Target, an integron-associated effector binding protein domain-containing protein from Fulvivirgaceae: MEKITVQTPIQLVAKQVKTFPAGIGETFDHLANVLPHSMSRAYYGISWMEGEDIIYYAAAQQQHSEEIDQFALEPWTIESGDYLSITVLNWRSKTDSIKDVFHDLMQDKRIDDTKPCVEWYVSDYKMLCMIKLRDQ

Starting binder, a nanobody (VHH): QVQLQESGGGLVQAGGSLRLSCAASGSISNIIAVGWYRQAPGKQRELLASILSNGPTLYADSVKDRFTISRDNAKNTVYLQINSLKPEDTAVYYCNSPVQRGSLGAEEYWGQGTQVTVSS

Predicted starting complex, target first:
């Protein structure tokens, strides 16, 4: 487990995966197909619990404010502040274990349990699972 | 293909500063982030800081008060200012860039590394 600081907020454009857990890959592909310069954007997963349901958004880094309306996407902001993180290597072969990674993060008493789970897909090989810490 | 070249390492006394540079060349249009990592002998490579395309930055907590990442887009160069150096900062410093190949796929490119040695 590593503590990291997001220095400035990260603005995203997002689309809900309404068929979660099905449809995740298709939704990320949709973002990449409709957004200009899609290969120069970082990609994220944003999720939380509503009752017993998991709400999941596929997201990409926003480049221009007009993209929300232009592409019928939703805004999302990864807040600045401290995060507790776990790095997952070779994540494509471990996707079933990602929920267990977030379970481990959620055991730490420093987490803000009102904040979403953040997945940062750094590369084909590496991703970060992150939850914001409470402000001190 | 993307090539990354680090520079600016060297020997410095404790309390000193260095500015590391990561110059990018080649097919750089799909670079989504540039990160700085370090590896001390016998340790795993650790993330220090990253700057995303369009500017957001993040830092490892252990260095957030002493290290600053920045970018000069005209030179395709990312800098790491490393201040208040301690002997435990002695390591090879690497820059890294994921380059997108698909919506969740990027290939990571690494520089050759630059040695930073901090004497007490």
């Amino acid at each position: 487990m590593e503590k990291i600081t997001v220095q400035t907020p990260i603005q995203l454009v997002a689309k809900q995966v309404k068929t979660f857990p099905a449809g995740i890959g298709e939704t990320f592909d949709h973002l990449a197909n409709v957004l200009p310069h899609s290969m120069s954007r970082a990609y994220y997963g944003i999720s939380w619990m509503e009752g017993e349901d998991i709400i999941y958004y596929a997201a990409a880094q926003q480049q221009h404010s007009e993209e929300i309306d232009q592409f019928a996407l939703e805004p999302w902001t990864i807040e600045s502040g401290d995060y507790l993180s776990i790095t997952v290597l070779n994540w494509r072969s471990k996707t079933d274990s990602i929920k267990d990674v977030f379970h481990d993060l959620m055991q730490d008493k420093r987490i803000d349990d009102t904040k979403p789970c953040v997945e940062w897909y750094v590369s084909d090989y590496k991703m970060l699972c992150m939850i914001k810490l409470r402000d001190q | 293909q993307v090539q990354l070249q680090e520079s600016g390492g060297g020997l410095v006394q404790a309390g000193g500063s260095l500015r590391l540079s990561c110059a990018a060349s080649g097919s750089i249009s799909n670079i989504i982030a540039v990160g700085w990592y370090r590896q001390a002998p016998g340790k795993q490579r650790e993330l220090l800081a990253s700057i995303l395309s369009n500017g957001p930055t993040l830092y490892a907590d252990s260095v957030k008060d002493r290290f600053t990442i920045s970018r000069d887009n005209a030179k395709n160069t990312v800098y790491l200012q490393i201040n208040s150096l301690k002997p435990e900062d002695t390591a090879v410093y690497y820059c890294n860039s994921p380059v997108q190949r698909g919506s969740l796929g990027a290939e990571e490119y690494w520089g050759q590394g630059t040695q930073v040695t901090v004497s007490s």

Numbering runs sequentially along each chain, without an antibody scheme. All structures and outcomes here are computed, so every effect on binding is a prediction.

The site spans strands, loops and helices. The binder's CDR2 and neighboring framework follow the target from Lys3 to Ile10, with CDR2 also reaching Trp120. CDR1 meets the target loop around Ser40. CDR3 extends from the target's helical Phe28 and Trp91 across Tyr43 to the stretch from Tyr121 to Lys126. The starting binder is the first lead.

## Trial 1: Y59P

The predicted outcome of Y59P is a large loss of binding. In CDR2, Tyr59 forms a backbone hydrogen bond with target Thr5 and rests against target Gln7. The variant cannot be placed reliably. Proline lacks an amide hydrogen and restricts the backbone, which plausibly disrupts this pairing.

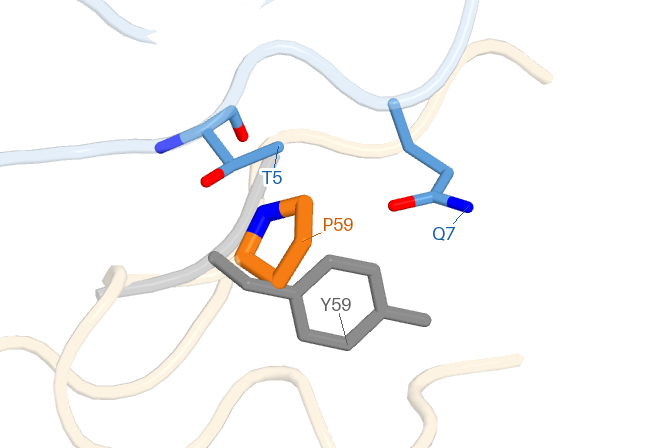
Y59P beside target Thr5 and Gln7, with the variant laid onto the earlier pose, the old side chain gray, the new one orange and target residues blue. Only one of the repeated predictions is pictured each time, with dashes for its possible hydrogen bonds; only those that persist from model to model count as bonds in the text.

## Trial 2: P98V and Q100R

The likely effect of P98V with Q100R, both in CDR3, is stronger predicted binding. Val98 touches target Val122 as proline did. Arg100 keeps glutamine's contacts with target Met39 and Tyr43 and adds a hydrogen bond to the backbone of target Arg41. Arginine's longer reach may help, though neither replacement is tested alone. Both enter the current lead.

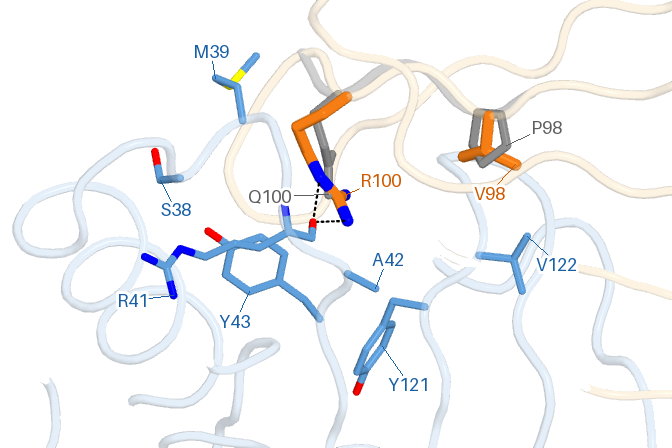
P98V and Q100R among target Met39, Arg41, Tyr43 and Val122.

## Trial 3: S50R and Y59M

S50R with Y59M yields a binder predicted to grip far less firmly than the current lead. In CDR2, Ser50 only grazes target Trp120, while Tyr59 lies along target Thr5 and Gln7. No dependable pose emerges. Arginine may crowd the tryptophan, but methionine's part cannot be separated, and both are dropped.

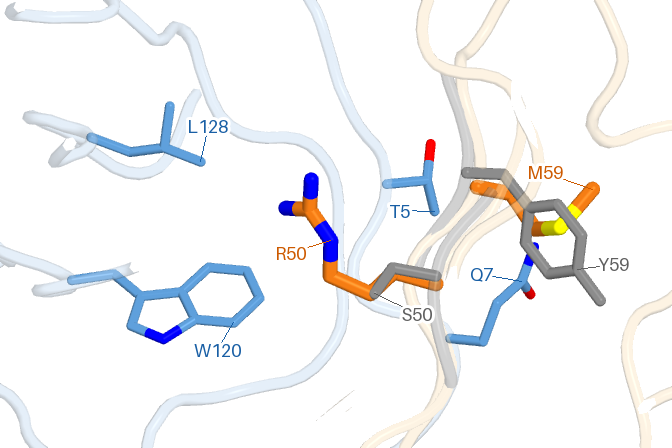
S50R and Y59M near target Thr5, Gln7 and Trp120.

## Trial 4: I32V and P56F

If I32V and P56F are made, the binder is expected to bind much worse. Ile32 in CDR1 lies against target Ser40, Arg41 and Ala42, and Pro56 in CDR2 against target Ile10. The variant's placement is uncertain. Valine may underfill its space, or replacing the rigid proline with a large aromatic may distort CDR2. Neither is kept.

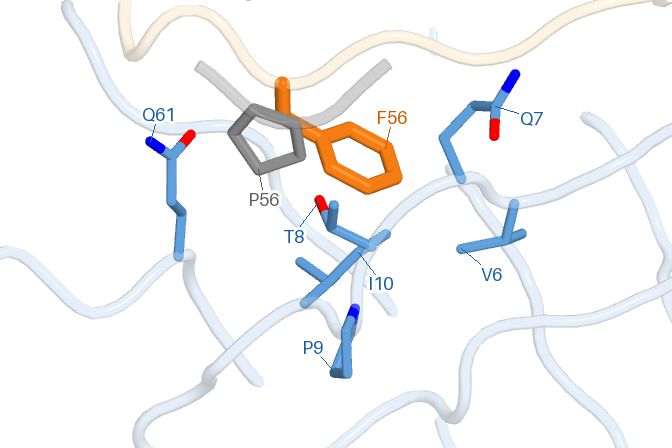
P56F beside target residues Val6 through Ile10 and Gln61.

## Trial 5: S53G and Y59R

Relative to the current lead, S53G with Y59R makes a poorer predicted binder. In CDR2, Ser53 hydrogen bonds to the backbone of target Ser40, whereas glycine holds no lasting contact. Arg59 preserves tyrosine's contacts with target Thr5 and Gln7. Binder Thr57 gains a hydrogen bond to Gln7, while binder Lys64 leaves Thr5. The missing serine hydroxyl is a plausible but unisolated cause, and the lead stands.

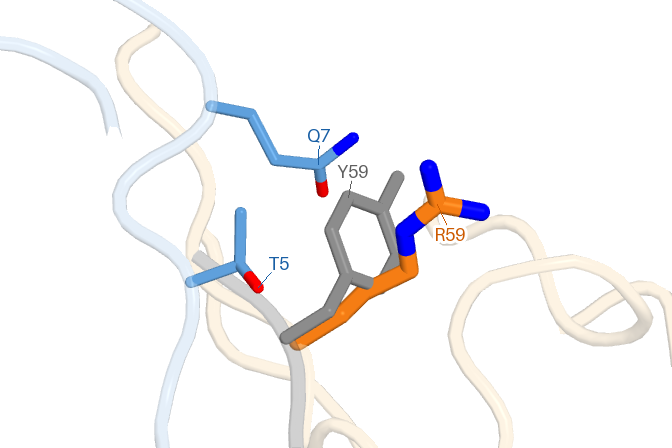
Y59R alongside target Thr5 and Gln7.

## Trial 6: G102S

The computed outcome of G102S is an improvement in binding. Glycine and serine at this CDR3 position both just brush target Met39, so the contacts do not explain the gain. Serine may steady the loop by allowing fewer backbone conformations. It joins the current lead.

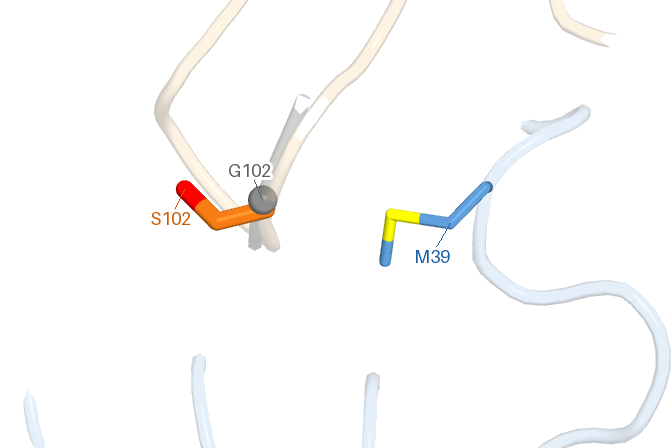
G102S near target Met39.

## Trial 7: Y59S and R101V

The predicted effect of Y59S with R101V is much weaker binding. Ser59 keeps the backbone bond with target Thr5 and trades tyrosine's packing for a hydrogen bond to target Gln7. Binder Lys64 loses its hydrogen bond to Thr5. In CDR3, Arg101's salt bridge to target Asp124 disappears, and valine only skims Asp124 and Met39. Lost charge pairing, lost packing or both may be responsible. The pair is discarded.

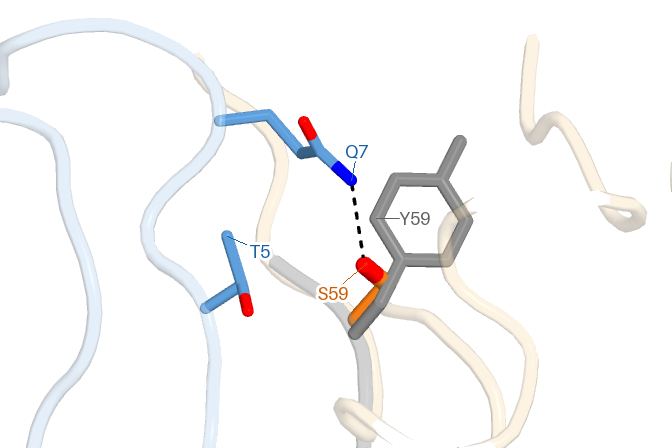
Y59S alongside target Thr5 and Gln7.

## Trial 8: R100L and A106N

R100L with A106N yields a binder modeled to hold the target far less firmly than the current lead, so neither is kept. In CDR3, Arg100 contacts target Met39, Tyr43 and the Arg41 backbone, while Ala106 touches target Ser123 and bonds through its backbone to Asp124. No reliable complex is found. Leucine cannot supply arginine's hydrogen bond, and asparagine may crowd the close backbone approach.

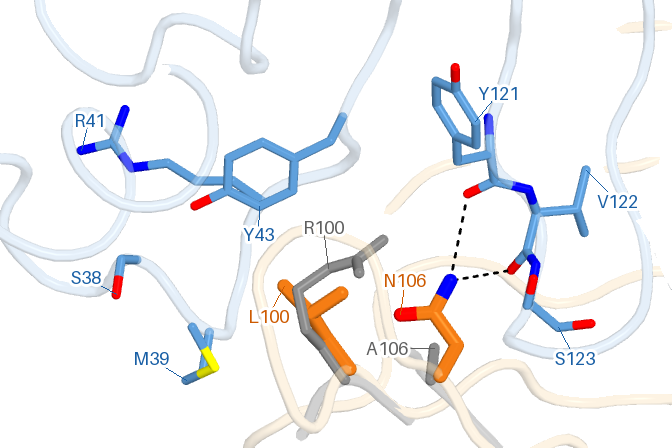
R100L and A106N among target Met39, Arg41, Tyr43 and Ser123.

## Trial 9: I32F and Y59V

If I32F and Y59V are made, the binder is predicted to bind better. Phe32 meets the same target residues as isoleucine, Ser40, Arg41 and Ala42, perhaps covering them more fully. Val59 retains the Thr5 backbone bond and Gln7 contact, and its branching suits an extended backbone. Binder Thr57 gains a hydrogen bond to target Gln7, while binder Lys64 loses its bond to Thr5. Both shifts also occur in trial 5, so they alone do not explain the gain. The replacements enter the current lead together, their separate contributions unknown.

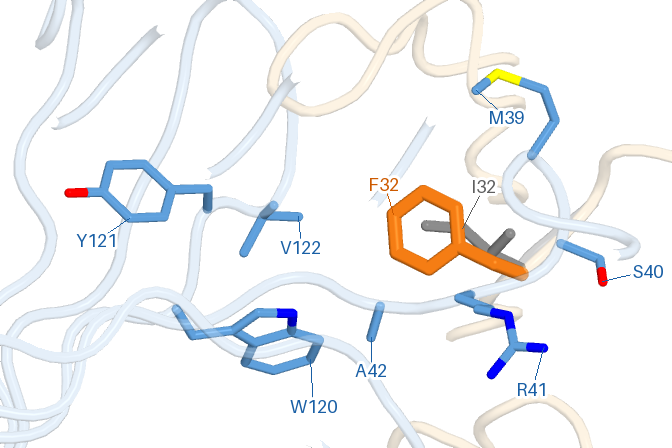
I32F beside target Ser40, Arg41 and Ala42.

## Trial 10: R100V

Relative to the current lead, R100V makes a much poorer predicted binder. Valine still touches target Met39 but gives up Tyr43 and the hydrogen bond to the Arg41 backbone. Binder Thr57 also loses its backbone bond to target Thr8. This single replacement suggests that position 100 needs length and a polar tip, and arginine stays.

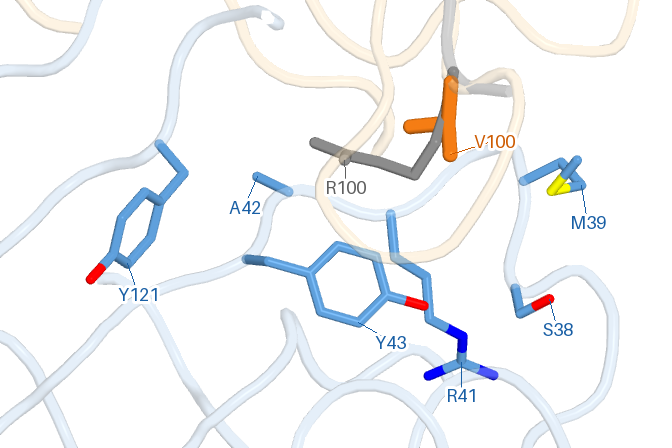
R100V among target Met39, Arg41 and Tyr43.

## Trial 11: A106S

The modeled outcome of A106S is a loss of binding. Serine preserves alanine's backbone bonding to target Asp124 and adds a hydrogen bond to the backbone of target Val122, so the contacts do not account for the decline. Shedding water from the hydroxyl may cost more than the new bond returns. Alanine remains.

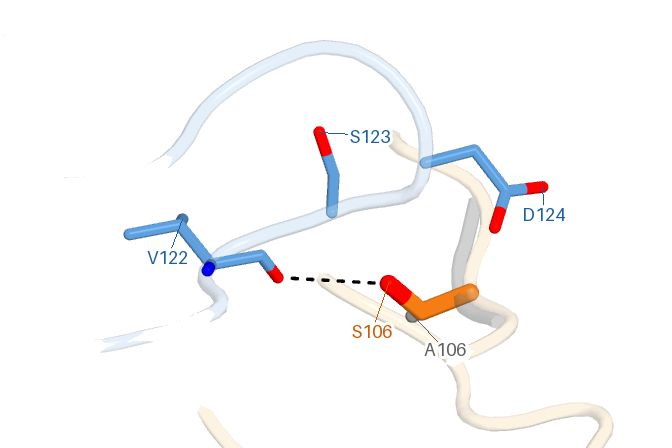
A106S beside target Val122, Ser123 and Asp124.

## Trial 12: L58S and A106L

The expected effect of L58S with A106L is far weaker binding. Leu58 in CDR2 nestles against target Val6 and Trp120, and Ala106 pairs with the backbone of target Asp124. The variant has no trustworthy pose. Serine would remove hydrophobic cover, while leucine may be too bulky at 106. Both are rejected.

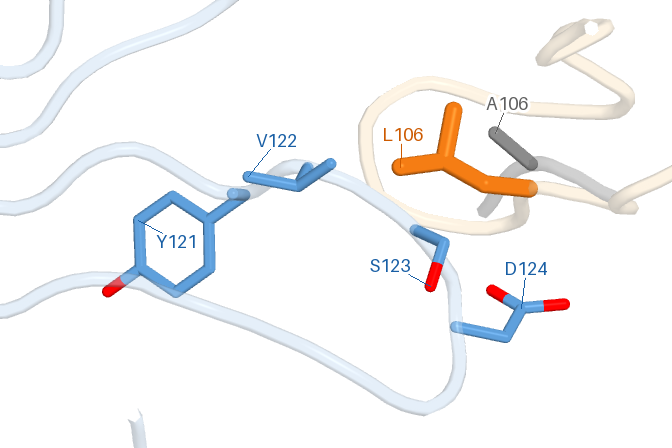
A106L near target residues Tyr121 through Asp124.

## Trial 13: S53K and A106N

S53K with A106N yields a binder expected to grip far less firmly than the current lead. Ser53 now hydrogen bonds to target Gln61 as well as the Ser40 backbone, and Ala106 bonds to target Asp124. The modeling settles on no clear arrangement. Lysine may overfill serine's niche near the positive target Arg41, but A106N also appears in trial 8 and could be responsible. The lead is unchanged.

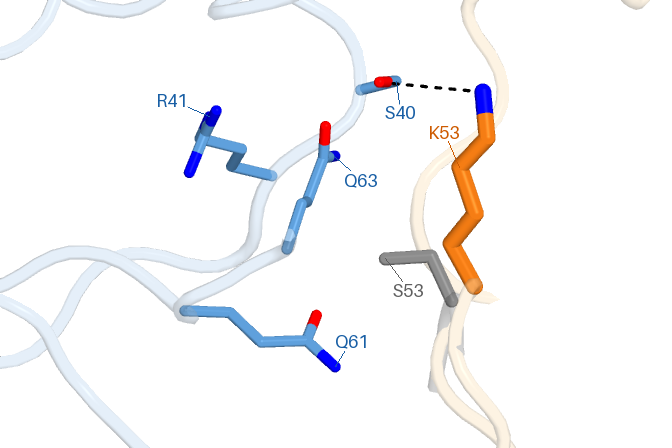
S53K among target Ser40, Arg41, Gln61 and Gln63.

## Trial 14: L52F

If L52F is made, the binder is predicted to bind much worse. Leu52 in CDR2 fits among target Ile10, Gln61 and Trp120. Phenylalanine keeps Trp120 but exchanges the others for Val122. Binder Leu58 gains target Ile4, yet binder Ser53 and Thr57 lose hydrogen bonds to target Gln61 and Gln7, respectively. The ring appears to shift CDR2 out of position, and leucine is retained.

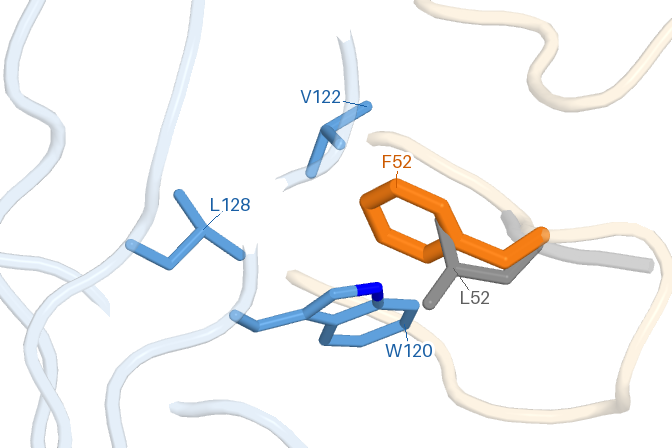
L52F near target Trp120, Val122 and Leu128, with the old binder laid onto the new pose.

## Trial 15: S103T

Relative to the current lead, S103T makes a far poorer binder in the prediction. At this CDR3 position, threonine keeps serine's contact with target Phe28 and hydrogen bond to Asp29, and also touches Ala32. Binder Val59 and Leu104 gain contacts with target Thr5 and Tyr43, respectively. These additions leave the loss unexplained, though branching might strain the loop. Serine stays.

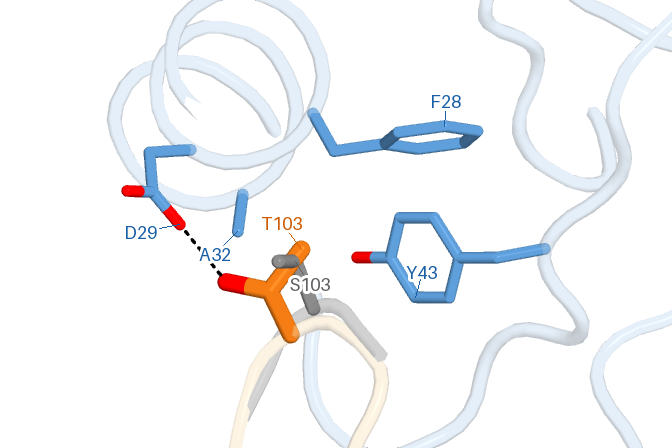
S103T among target Phe28, Asp29, Ala32 and Tyr43.

## Trial 16: F32D and L58S

The predicted outcome of F32D with L58S is a large loss of binding. Phe32 covers target Ser40 through Ala42, and Leu58 covers target Val6 and Trp120. The variant cannot be positioned with confidence. Both replacements remove hydrophobic bulk, and any attraction between aspartate and target Arg41 apparently fails to compensate. Neither is adopted.

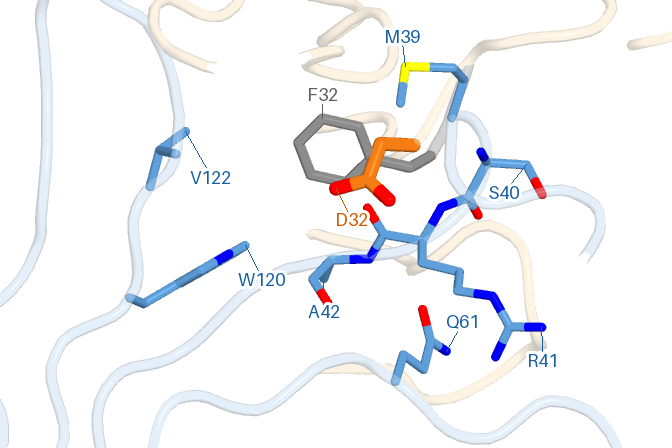
F32D near target Ser40, Arg41 and Ala42, with the variant laid onto the earlier pose.

## Trial 17: P56L and T57M

The computed effect of P56L with T57M, both in CDR2, is much weaker binding. Leu56 touches target Ile10 as proline did. Thr57 bonds to target Gln7 through backbone and side chain, and to Thr8 through its backbone, whereas methionine merely brushes Gln7. Binder Asn54 gains a hydrogen bond to target Gln61, but binder Ser53 loses Gln61 and Leu52 loses Ile10. The loop seems to slip, through either replacement or both, and the lead is unchanged.

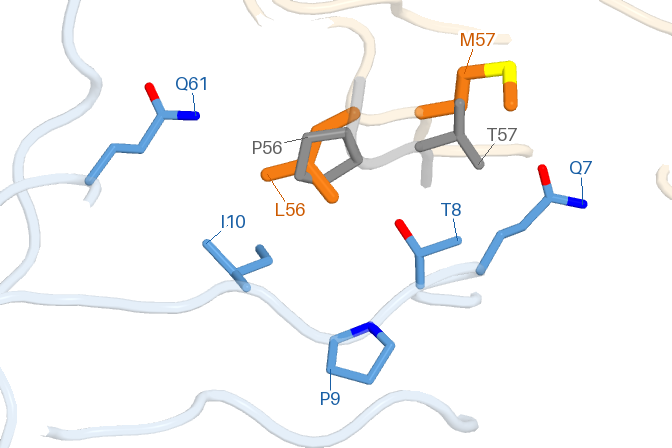
P56L and T57M beside target Gln7, Thr8, Ile10 and Gln61.

## What the predictions favor

The best design is the lead from trial 9, carrying I32F, Y59V, P98V, Q100R and G102S. It is predicted to bind far better than the start, with a confidently modeled interface.

Final binder: QVQLQESGGGLVQAGGSLRLSCAASGSISNIFAVGWYRQAPGKQRELLASILSNGPTLVADSVKDRFTISRDNAKNTVYLQINSLKPEDTAVYYCNSVVRRSSLGAEEYWGQGTQVTVSS

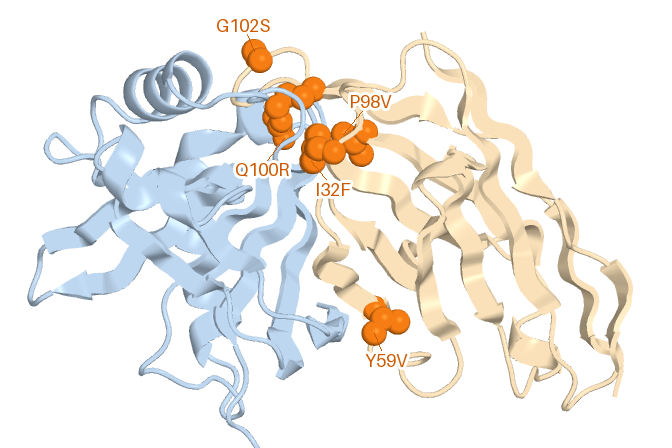
The final complex, with the target pale blue, the binder pale orange and side chains that differ from the start as orange spheres.

Along the target's early strand and loop, the predictions favor backbone pairing from binder Thr57 and Val59, with Pro56 against target Ile10. Binder Leu52 and Leu58 supply aliphatic cover for target Trp120, and Ser53 offers a small polar group to target Ser40 and Gln61. Hydrophobic Phe32 suits the target's Ser40 loop, although its benefit is seen only together with Val59.

In CDR3, the predictions favor long, hydrogen-bonding Arg100 across target Met39, Arg41 and Tyr43, serines at 102 and 103, and small, nonpolar Ala106 beside target Asp124. Binder Val98 meets target Val122, and Arg101 seems worth preserving. Binder Leu104 among the target's aromatics, and salt bridges from binder Asp61, Lys64 and Glu108 to target Lys3, Asp82 and Lys126, persist but go untested.

The clearest things to avoid are proline at 59, phenylalanine at 52, valine at 100, threonine at 103 and serine at 106. Polar replacements at 32 or 58 and bulky ones at 50, 53, 56 or 106 are suspect, but appear only in pairs. Added contacts alone do not ensure better predicted binding; this target seems to favor side chains that fit while preserving the surrounding hydrogen bonds.